How can a small helical protein grip a surface where exposed leucines lie among charged side chains? Covering the leucines sheds water favorably, but any charge buried alongside them needs a partner. This is the problem that a nucleotidyltransferase-like protein from Cohnella poses to our 79-residue minibinder.

Target: MLNLPESIMERIISILSKERNVEKVILFGSRARGDARSNSDIDLALIGDNIPLSLHTKLRDNVGLYSLDIVRMNELDDELLLESINKDGILLYSRDEAAALAPHG

Starting binder: QNSLELSFILIFFLSFLRSIYSKYPGSREIRRFYEDVVSELIEVYEEVDSPDELIEEARKYVELFLDFIRKRLRRKRRQ

Here is the predicted structure of the unmutated complex.
């Protein structure tokens, strides 16, 4: 159970999907495992090259009182965290999948 | 007037960020995040014309960096 308002999730995806350098967004951590409390972090792994840091501040301004933990997967040097994300992560958004559904990408 | 005050505010926050970063010299992930935070703070400095706006935005970046560090350390301790 994500234990997160749908409107917060929609805002997160809306913001992230507009950034062309974001290829995939993966939810991880306690919310992805199903043991989150209401005050748990929203843990997001972003896949993509050259994702601007301004995206982090924009997200923080749009998630109310929730705390964000954002990692950029291609810059992560923590192998145990990578394994956890691969094991428990929930794909929230994929740019390539969205482009495949559009008439001209 | 405001440009001199803005410069002093920028230097204060950059010095503060550097003092935090200097505690973690061996991490590539922390170094890259630090460099991004510094770059974004300089961009904000170039765009705003109010000391209060600069302080407000700079505090967000410092909090972002501190939170990033804290969460990474917490994850390492659990592992």
């Amino acid at each position: 159970m994500l234990n997160l308002p749908e409107s917060i999730m929609e805002r997160i995806i809306s913001i992230l999907s507009k950034e062309r350098n974001v290829e995939k967004v993966i939810l991880f951590g306690s919310r992805a495992r199903g043991d989150a409390r209401s005050n748990s972090d929203i843990d997001l792994a972003l896949i993509g090259d050259n994702i601007p840091l301004s995206l982090h501040t924009k997200l923080r301004d749009n998630v109310g009182l929730y705390s964000l933990d954002i990692v950029r997967m291609n810059e992560l040097d923590d192998e145990l965290l990578l394994e956890s994300i691969n094991k428990d992560g929930i794909l929230l958004y994929s740019r390539d999948e969205a482009a495949a559904l559009a008439p001209h990408g | 007037q405001n440009s001199l005050e803005l410069s002093f505010i920028l230097i204060f926050f950059l010095s503060f960020l550097r003092s935090i970063y200097s505690k973690y010299p061996g991490s590539r992930e922390i170094r890259r995040f630090y460099e991004d935070v510094v770059s974004e703070l300089i961009e904000v400095y170039e765009e705003v014309d109010s000391p209060d706006e600069l302080i407000e935005e700079a505090r967000k970046y410092v909090e972002l960096f501190l939170d990033f560090i804290r969460k990474r350390l917490r994850r390492k301790r659990r592992q």

All structures and binding effects here come from calculation, not experiment. Each mutant is built on and compared with the best design so far, the reference. Substituted residues always belong to the binder, and the residues they touch to the target.

Binder Asp36 touches target Leu53 and pairs with Arg72, while Leu64 rests on Leu53, His56 and Arg60. Is changing aspartate 36 to glutamate and leucine 64 to arginine deleterious to binding?

Result: Yes, it is predicted to be deleterious. No reliable bound arrangement emerges, and neither substitution can be blamed alone.

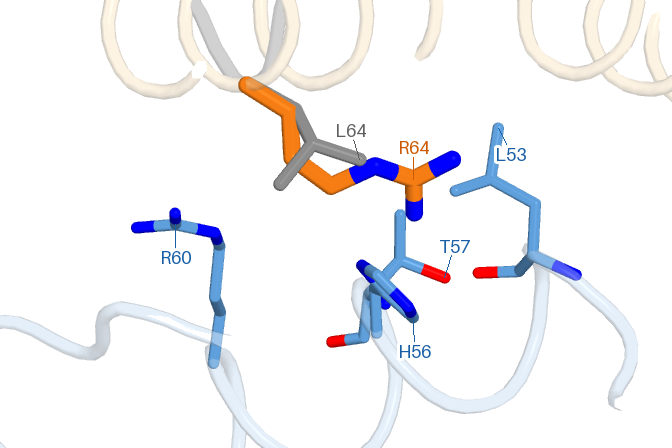
Leucine 64 to arginine, overlaid on the reference pose near target Leu53, His56 and Arg60, with the old side chain gray, the new orange and target residues blue. Only one of the repeated predictions is pictured each time, with dashes for its possible hydrogen bonds; the text follows the consensus of the predictions, so the two can differ.

Binder Lys71 pairs with target Asp41, touches Asp69, and hydrogen-bonds to Ser67 and the Leu68 backbone. Does the lysine 71 to histidine mutant bind more tightly than the reference?

Result: No, about as tightly in the model. Histidine keeps only the Ser67 and Asp69 contacts, suggesting the others are dispensable.

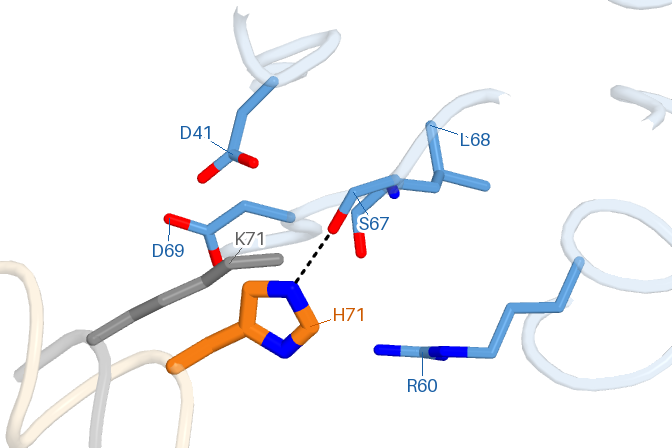
Lysine 71 to histidine, with target Asp41, Ser67, Leu68 and Asp69.

Binder Phe33 lies against target Leu53 and His56. Is the effect of phenylalanine 33 to leucine on affinity positive, negative or null?

Result: Essentially null, as computed. Leucine loses His56 but still covers Leu53, so the ring appears optional.

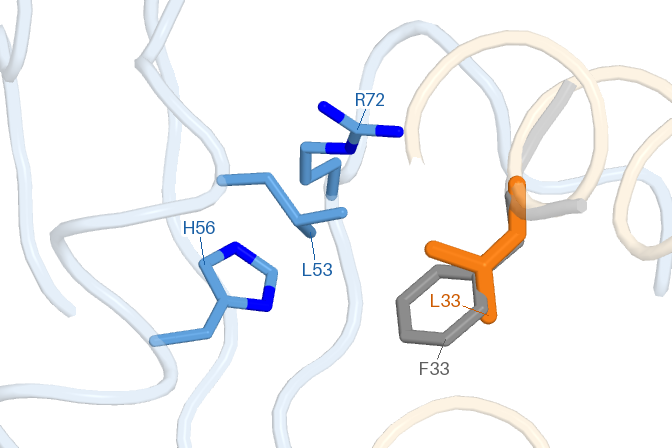
Phenylalanine 33 to leucine, with target Leu53, His56 and Arg72.

Binder Leu64 meets target Leu53, His56 and Arg60, and the terminal Gln79 touches Leu80. Does binding get worse or better with leucine 64 to asparagine plus glutamine 79 to serine?

Result: Worse, the prediction says, with no dependable placement of the binder. Lost nonpolar packing at 64 is plausible, but not isolated.

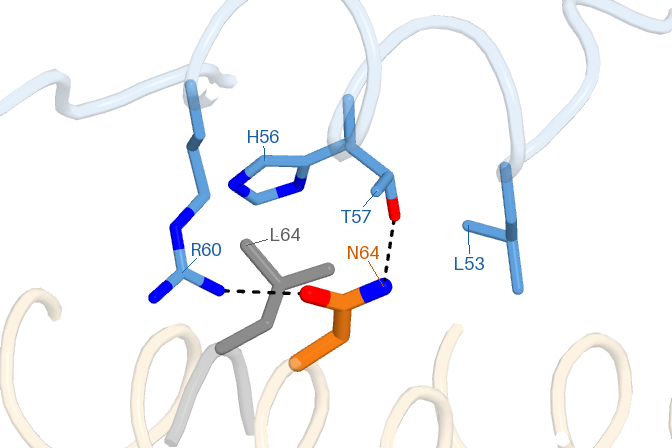
Leucine 64 to asparagine, with target Leu53, His56 and Arg60.

Arg32, on the binder's second helix, leans on target Glu75. Would you classify arginine 32 to leucine as affinity-enhancing, affinity-reducing or neutral?

Result: Affinity-enhancing by prediction, and this becomes the reference. Leucine still touches Glu75, and binder Leu64 gains target Thr57. Arginine makes no salt bridge here, so a compact hydrocarbon may better suit the glutamate's carbon stem.

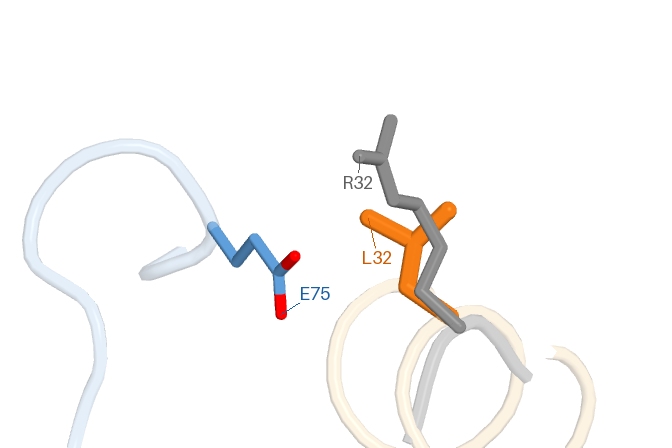
Arginine 32 to leucine, with target Glu75.

Leu64, on the binder's third helix, now contacts target Leu53, His56, Thr57 and Arg60. Is leucine 64 to phenylalanine deleterious?

Result: Yes, modelled binding weakens. The ring keeps Thr57 and Arg60 but loses Leu53 and His56, although binder Asp67 gains a salt bridge to Arg60. Shape seems to matter as well as hydrophobicity.

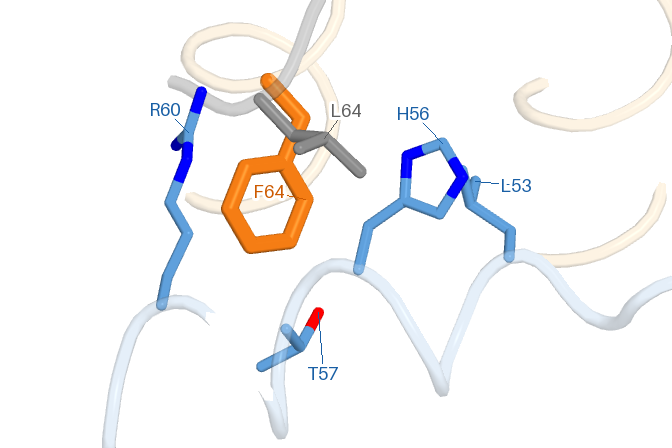
Leucine 64 to phenylalanine, with target Leu53, His56, Thr57 and Arg60.

Binder Lys60 only grazes target Arg60, while binder Arg72 pairs with Asp77. Do lysine 60 to glutamine and arginine 72 to valine together tighten binding?

Result: No, they are expected to loosen it, and the complex becomes uncertain. Removing Asp77's partner may contribute.

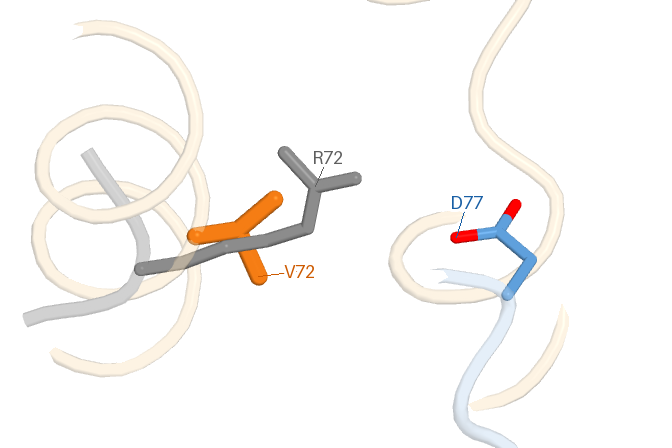
Binder arginine 72 to valine, with target Asp77.

Binder Asp36 forms a salt bridge with target Arg72 but sits near the like-charged Glu75. Is the effect of aspartate 36 to glutamine positive, negative or null?

Result: Positive for predicted affinity, so we carry it forward. Glutamine hydrogen-bonds to target Arg72 and the Ile51 backbone and touches Leu53, while binder Glu40 gains Pro52 and the Leu53 backbone. The neutral amide probably relieves repulsion while preserving polar contact.

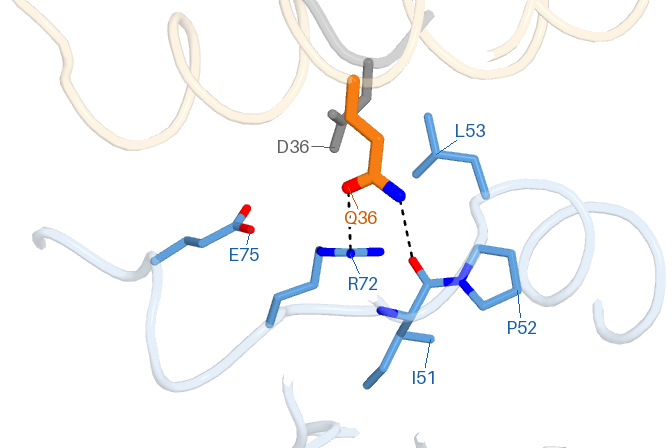
Aspartate 36 to glutamine, with target Ile51, Leu53, Arg72 and Glu75.

Binder Glu40 thus engages target Pro52 and Leu53, and Leu64 touches Leu53 and His56. Does binding get worse or better with glutamate 40 to valine plus leucine 64 to lysine?

Result: Far worse, by calculation, with no trustworthy pose. Valine cannot make glutamate's hydrogen bond, and lysine brings charge near target Arg60; either could be costly.

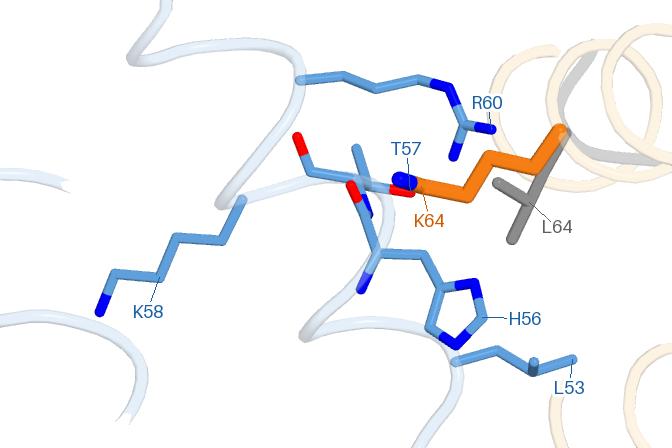
Leucine 64 to lysine, overlaid on the reference pose near target Leu53, His56 and Arg60.

Binder Leu32 rests against target Glu75. Is leucine 32 to glutamine affinity-enhancing, affinity-reducing or neutral?

Result: Affinity-reducing in the model. Glutamine also touches Glu75, so contacts alone do not explain it. Leucine outperforms both arginine and glutamine, which suggests a nonpolar preference.

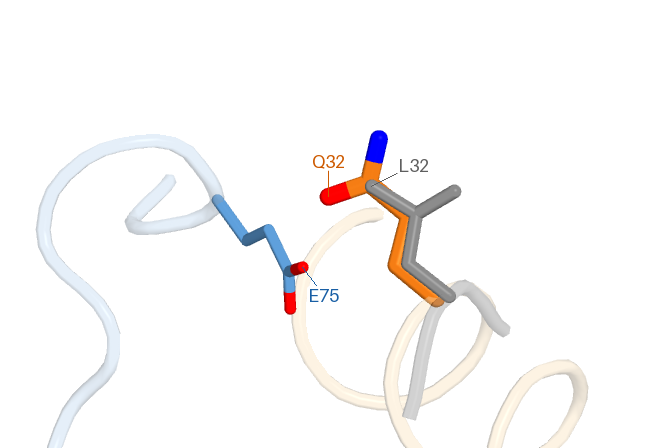
Leucine 32 to glutamine, with target Glu75.

Binder Val37 touches target Leu53, whereas Phe68 has no lasting contact. Is valine 37 to leucine with phenylalanine 68 to tyrosine deleterious?

Result: No, it is predicted to be advantageous, and both enter the reference. Leu37 stays on Leu53, and Tyr68 remains unengaged. Binder Glu40 gains a hydrogen bond to the target's Ser54 backbone and Glu29 settles against Asp77, while Phe33 loses His56. The second helix may sit better, but we cannot divide the credit.

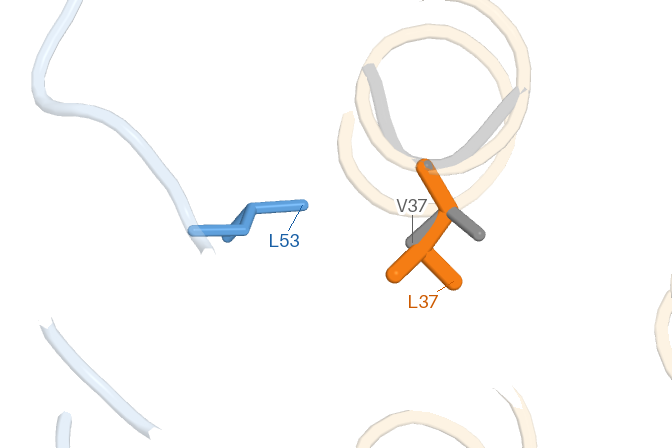
Valine 37 to leucine, with target Leu53.

Asp52, on the binder's third helix, has no regular partner on the target. Does the aspartate 52 to glutamate mutant bind more tightly?

Result: No, computed binding is about the same. Binder Ser27 loses its hydrogen bond to target Asp77, but glutamate keeps the same charge away from the interface, which probably explains the tolerance.

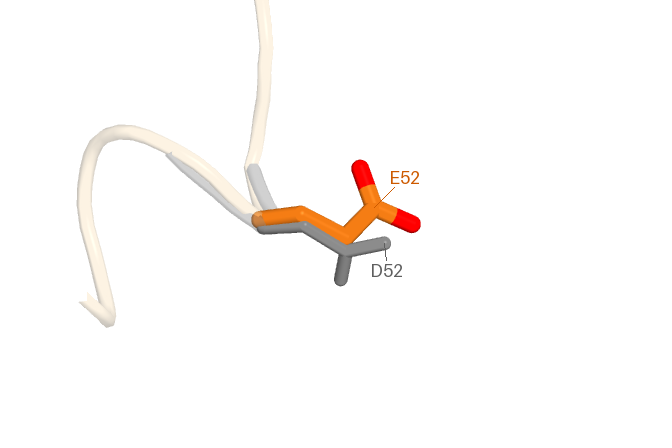
Aspartate 52 to glutamate, with no target residue near enough to draw.

Binder Arg75 pairs with target Asp69 and lies against Leu81. Is the effect of arginine 75 to alanine positive, negative or null?

Result: Strongly negative for predicted affinity. Alanine reaches neither partner, and binder Ser27, Glu29 and Phe33 also lose contacts. Binder Arg72 picks up Asp69, apparently without replacing the combined charge and packing of Arg75.

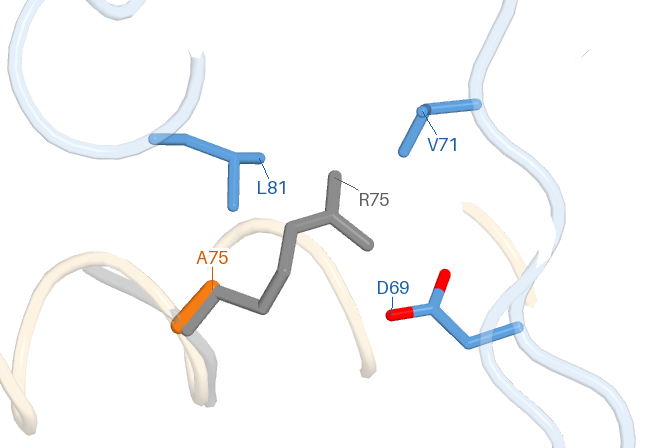
Arginine 75 to alanine, with target Asp69, Val71 and Leu81.

Binder Asp67 forms a salt bridge with target Arg60. Can you tell me whether binding gets worse or better with aspartate 67 to tyrosine?

Result: Worse, according to the model. Tyrosine touches target Arg60 and Leu68 and hydrogen-bonds to Ser67 and the Leu68 backbone, yet binder Ser27 and Glu29 lose their bonds to Asp77. The bulky ring may gain local contacts at the expense of distant ones.

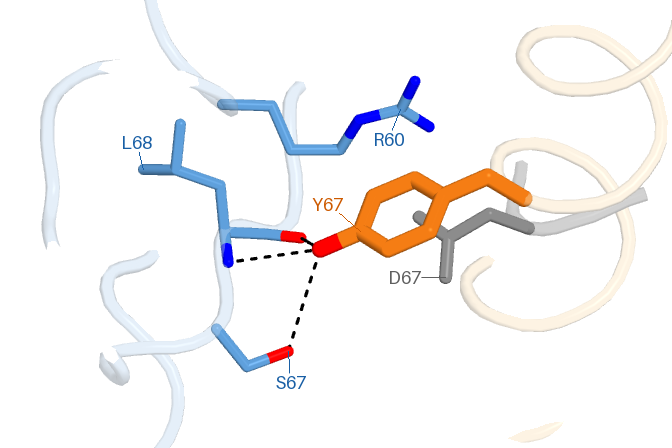
Aspartate 67 to tyrosine, with target Arg60, Ser67 and Leu68.

Starting from that same salt bridge, would you call aspartate 67 to methionine affinity-enhancing, affinity-reducing or neutral?

Result: Neutral, as predicted. Methionine merely brushes Arg60, while binder Lys71 trades the Leu68 backbone for a salt bridge with target Asp41. The charge pair at 67 appears replaceable.

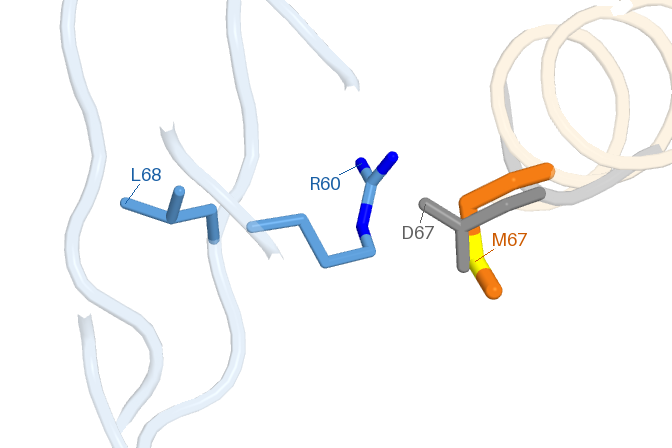
Aspartate 67 to methionine, with target Arg60 and Leu68.

Binder Glu29 touches target Leu76 and Asp77, making a backbone hydrogen bond with the latter despite their like charges, and Asp67 still pairs with Arg60. Is glutamate 29 to leucine with aspartate 67 to glycine deleterious?

Result: Yes, severely so in the calculation. Leu29 keeps the packing without the hydrogen bond, and Gly67 hardly reaches Arg60. Glycine may also destabilize the helix, though the two effects are not separated.

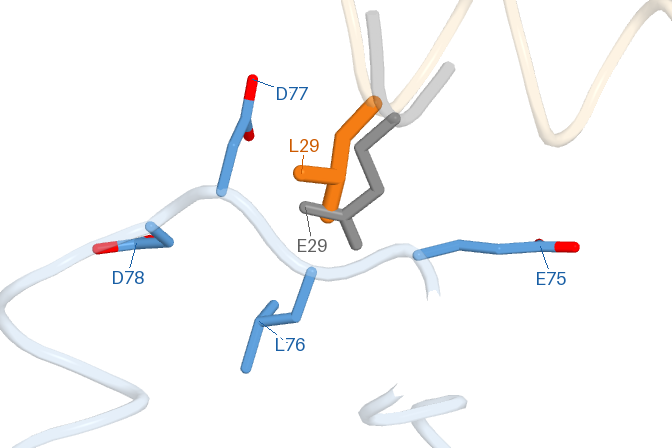
Glutamate 29 to leucine, with target Leu76 and Asp77.

In the reference, binder Glu29 still meets target Leu76 and Asp77, and Leu32 meets Glu75. Do glutamate 29 to tyrosine and leucine 32 to arginine give tighter binding?

Result: No, much weaker binding is expected. Tyr29 touches Glu75 and Asp77 without the hydrogen bond, and Arg32 makes no lasting contact. Undoing the earlier gain at 32 probably contributes, leaving tyrosine's share unknown.

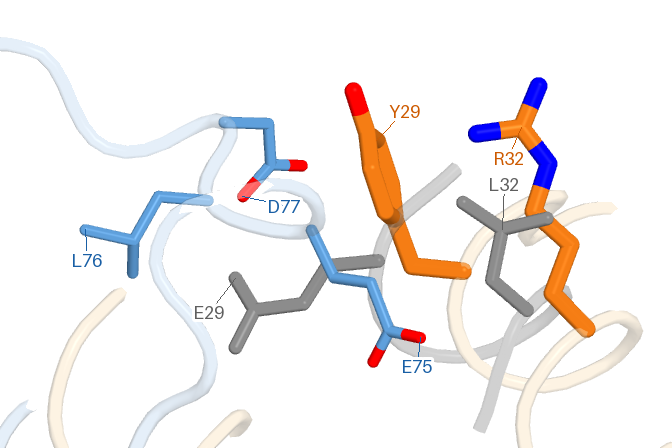
Glutamate 29 to tyrosine and leucine 32 to arginine, with target Glu75, Leu76 and Asp77.

Binder Glu47 has no consistent target contact, while Leu64 touches Leu53 and His56. Is the effect of glutamate 47 to lysine plus leucine 64 to isoleucine positive, negative or null?

Result: Positive for modelled affinity, and both are kept. Lys47 stays unengaged, Ile64 touches only His56, and binder Phe33 regains His56. Better packing there or a more favorable overall charge could be responsible.

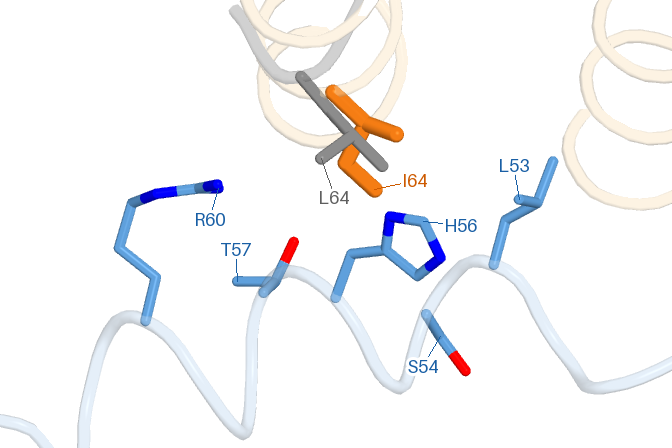
Leucine 64 to isoleucine, with target Leu53, His56 and Arg60.

This mutant is the best design overall, predicted to bind far better than the start, with a confidently modelled interface. It carries the new residues Leu32, Gln36, Leu37, Lys47, Ile64 and Tyr68.

Final binder: QNSLELSFILIFFLSFLRSIYSKYPGSREIRLFYEQLVSELIEVYEKVDSPDELIEEARKYVEIFLDYIRKRLRRKRRQ

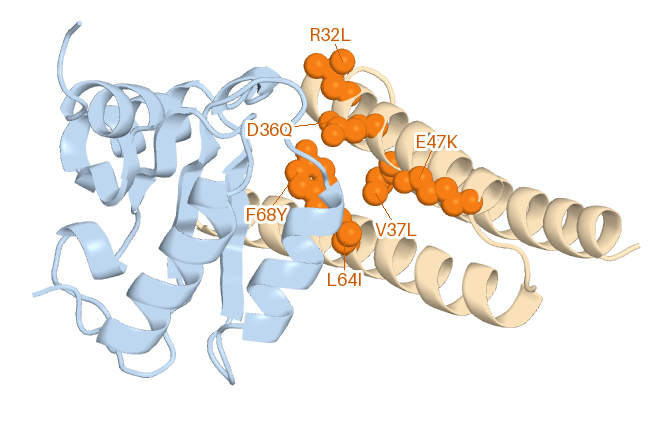
The final complex, with the target pale blue, the binder pale orange and side chains that differ from the start as orange spheres.

What, then, does this target want? On the binder's second helix, the predictions favor leucine at 32 against target Glu75, nonpolar side chains at 33 and 37 over Leu53, and a neutral amide at 36 between target Arg72 and the Ile51 backbone. The favored design also retains the hydrogen bonds of binder Glu29 and Glu40, though neither is tested alone. On the third helix, the predictions favor a branched aliphatic residue at 64 beside target His56, and especially arginine at 75, reaching Asp69 and Leu81.

They tolerate leucine at binder position 33, methionine at 67 and histidine at 71. They disfavor aromatic bulk at 64 or 67, polar residues at 32 and truncation at 75. Polar or charged residues at 64 also look unpromising, though that evidence comes only from paired substitutions.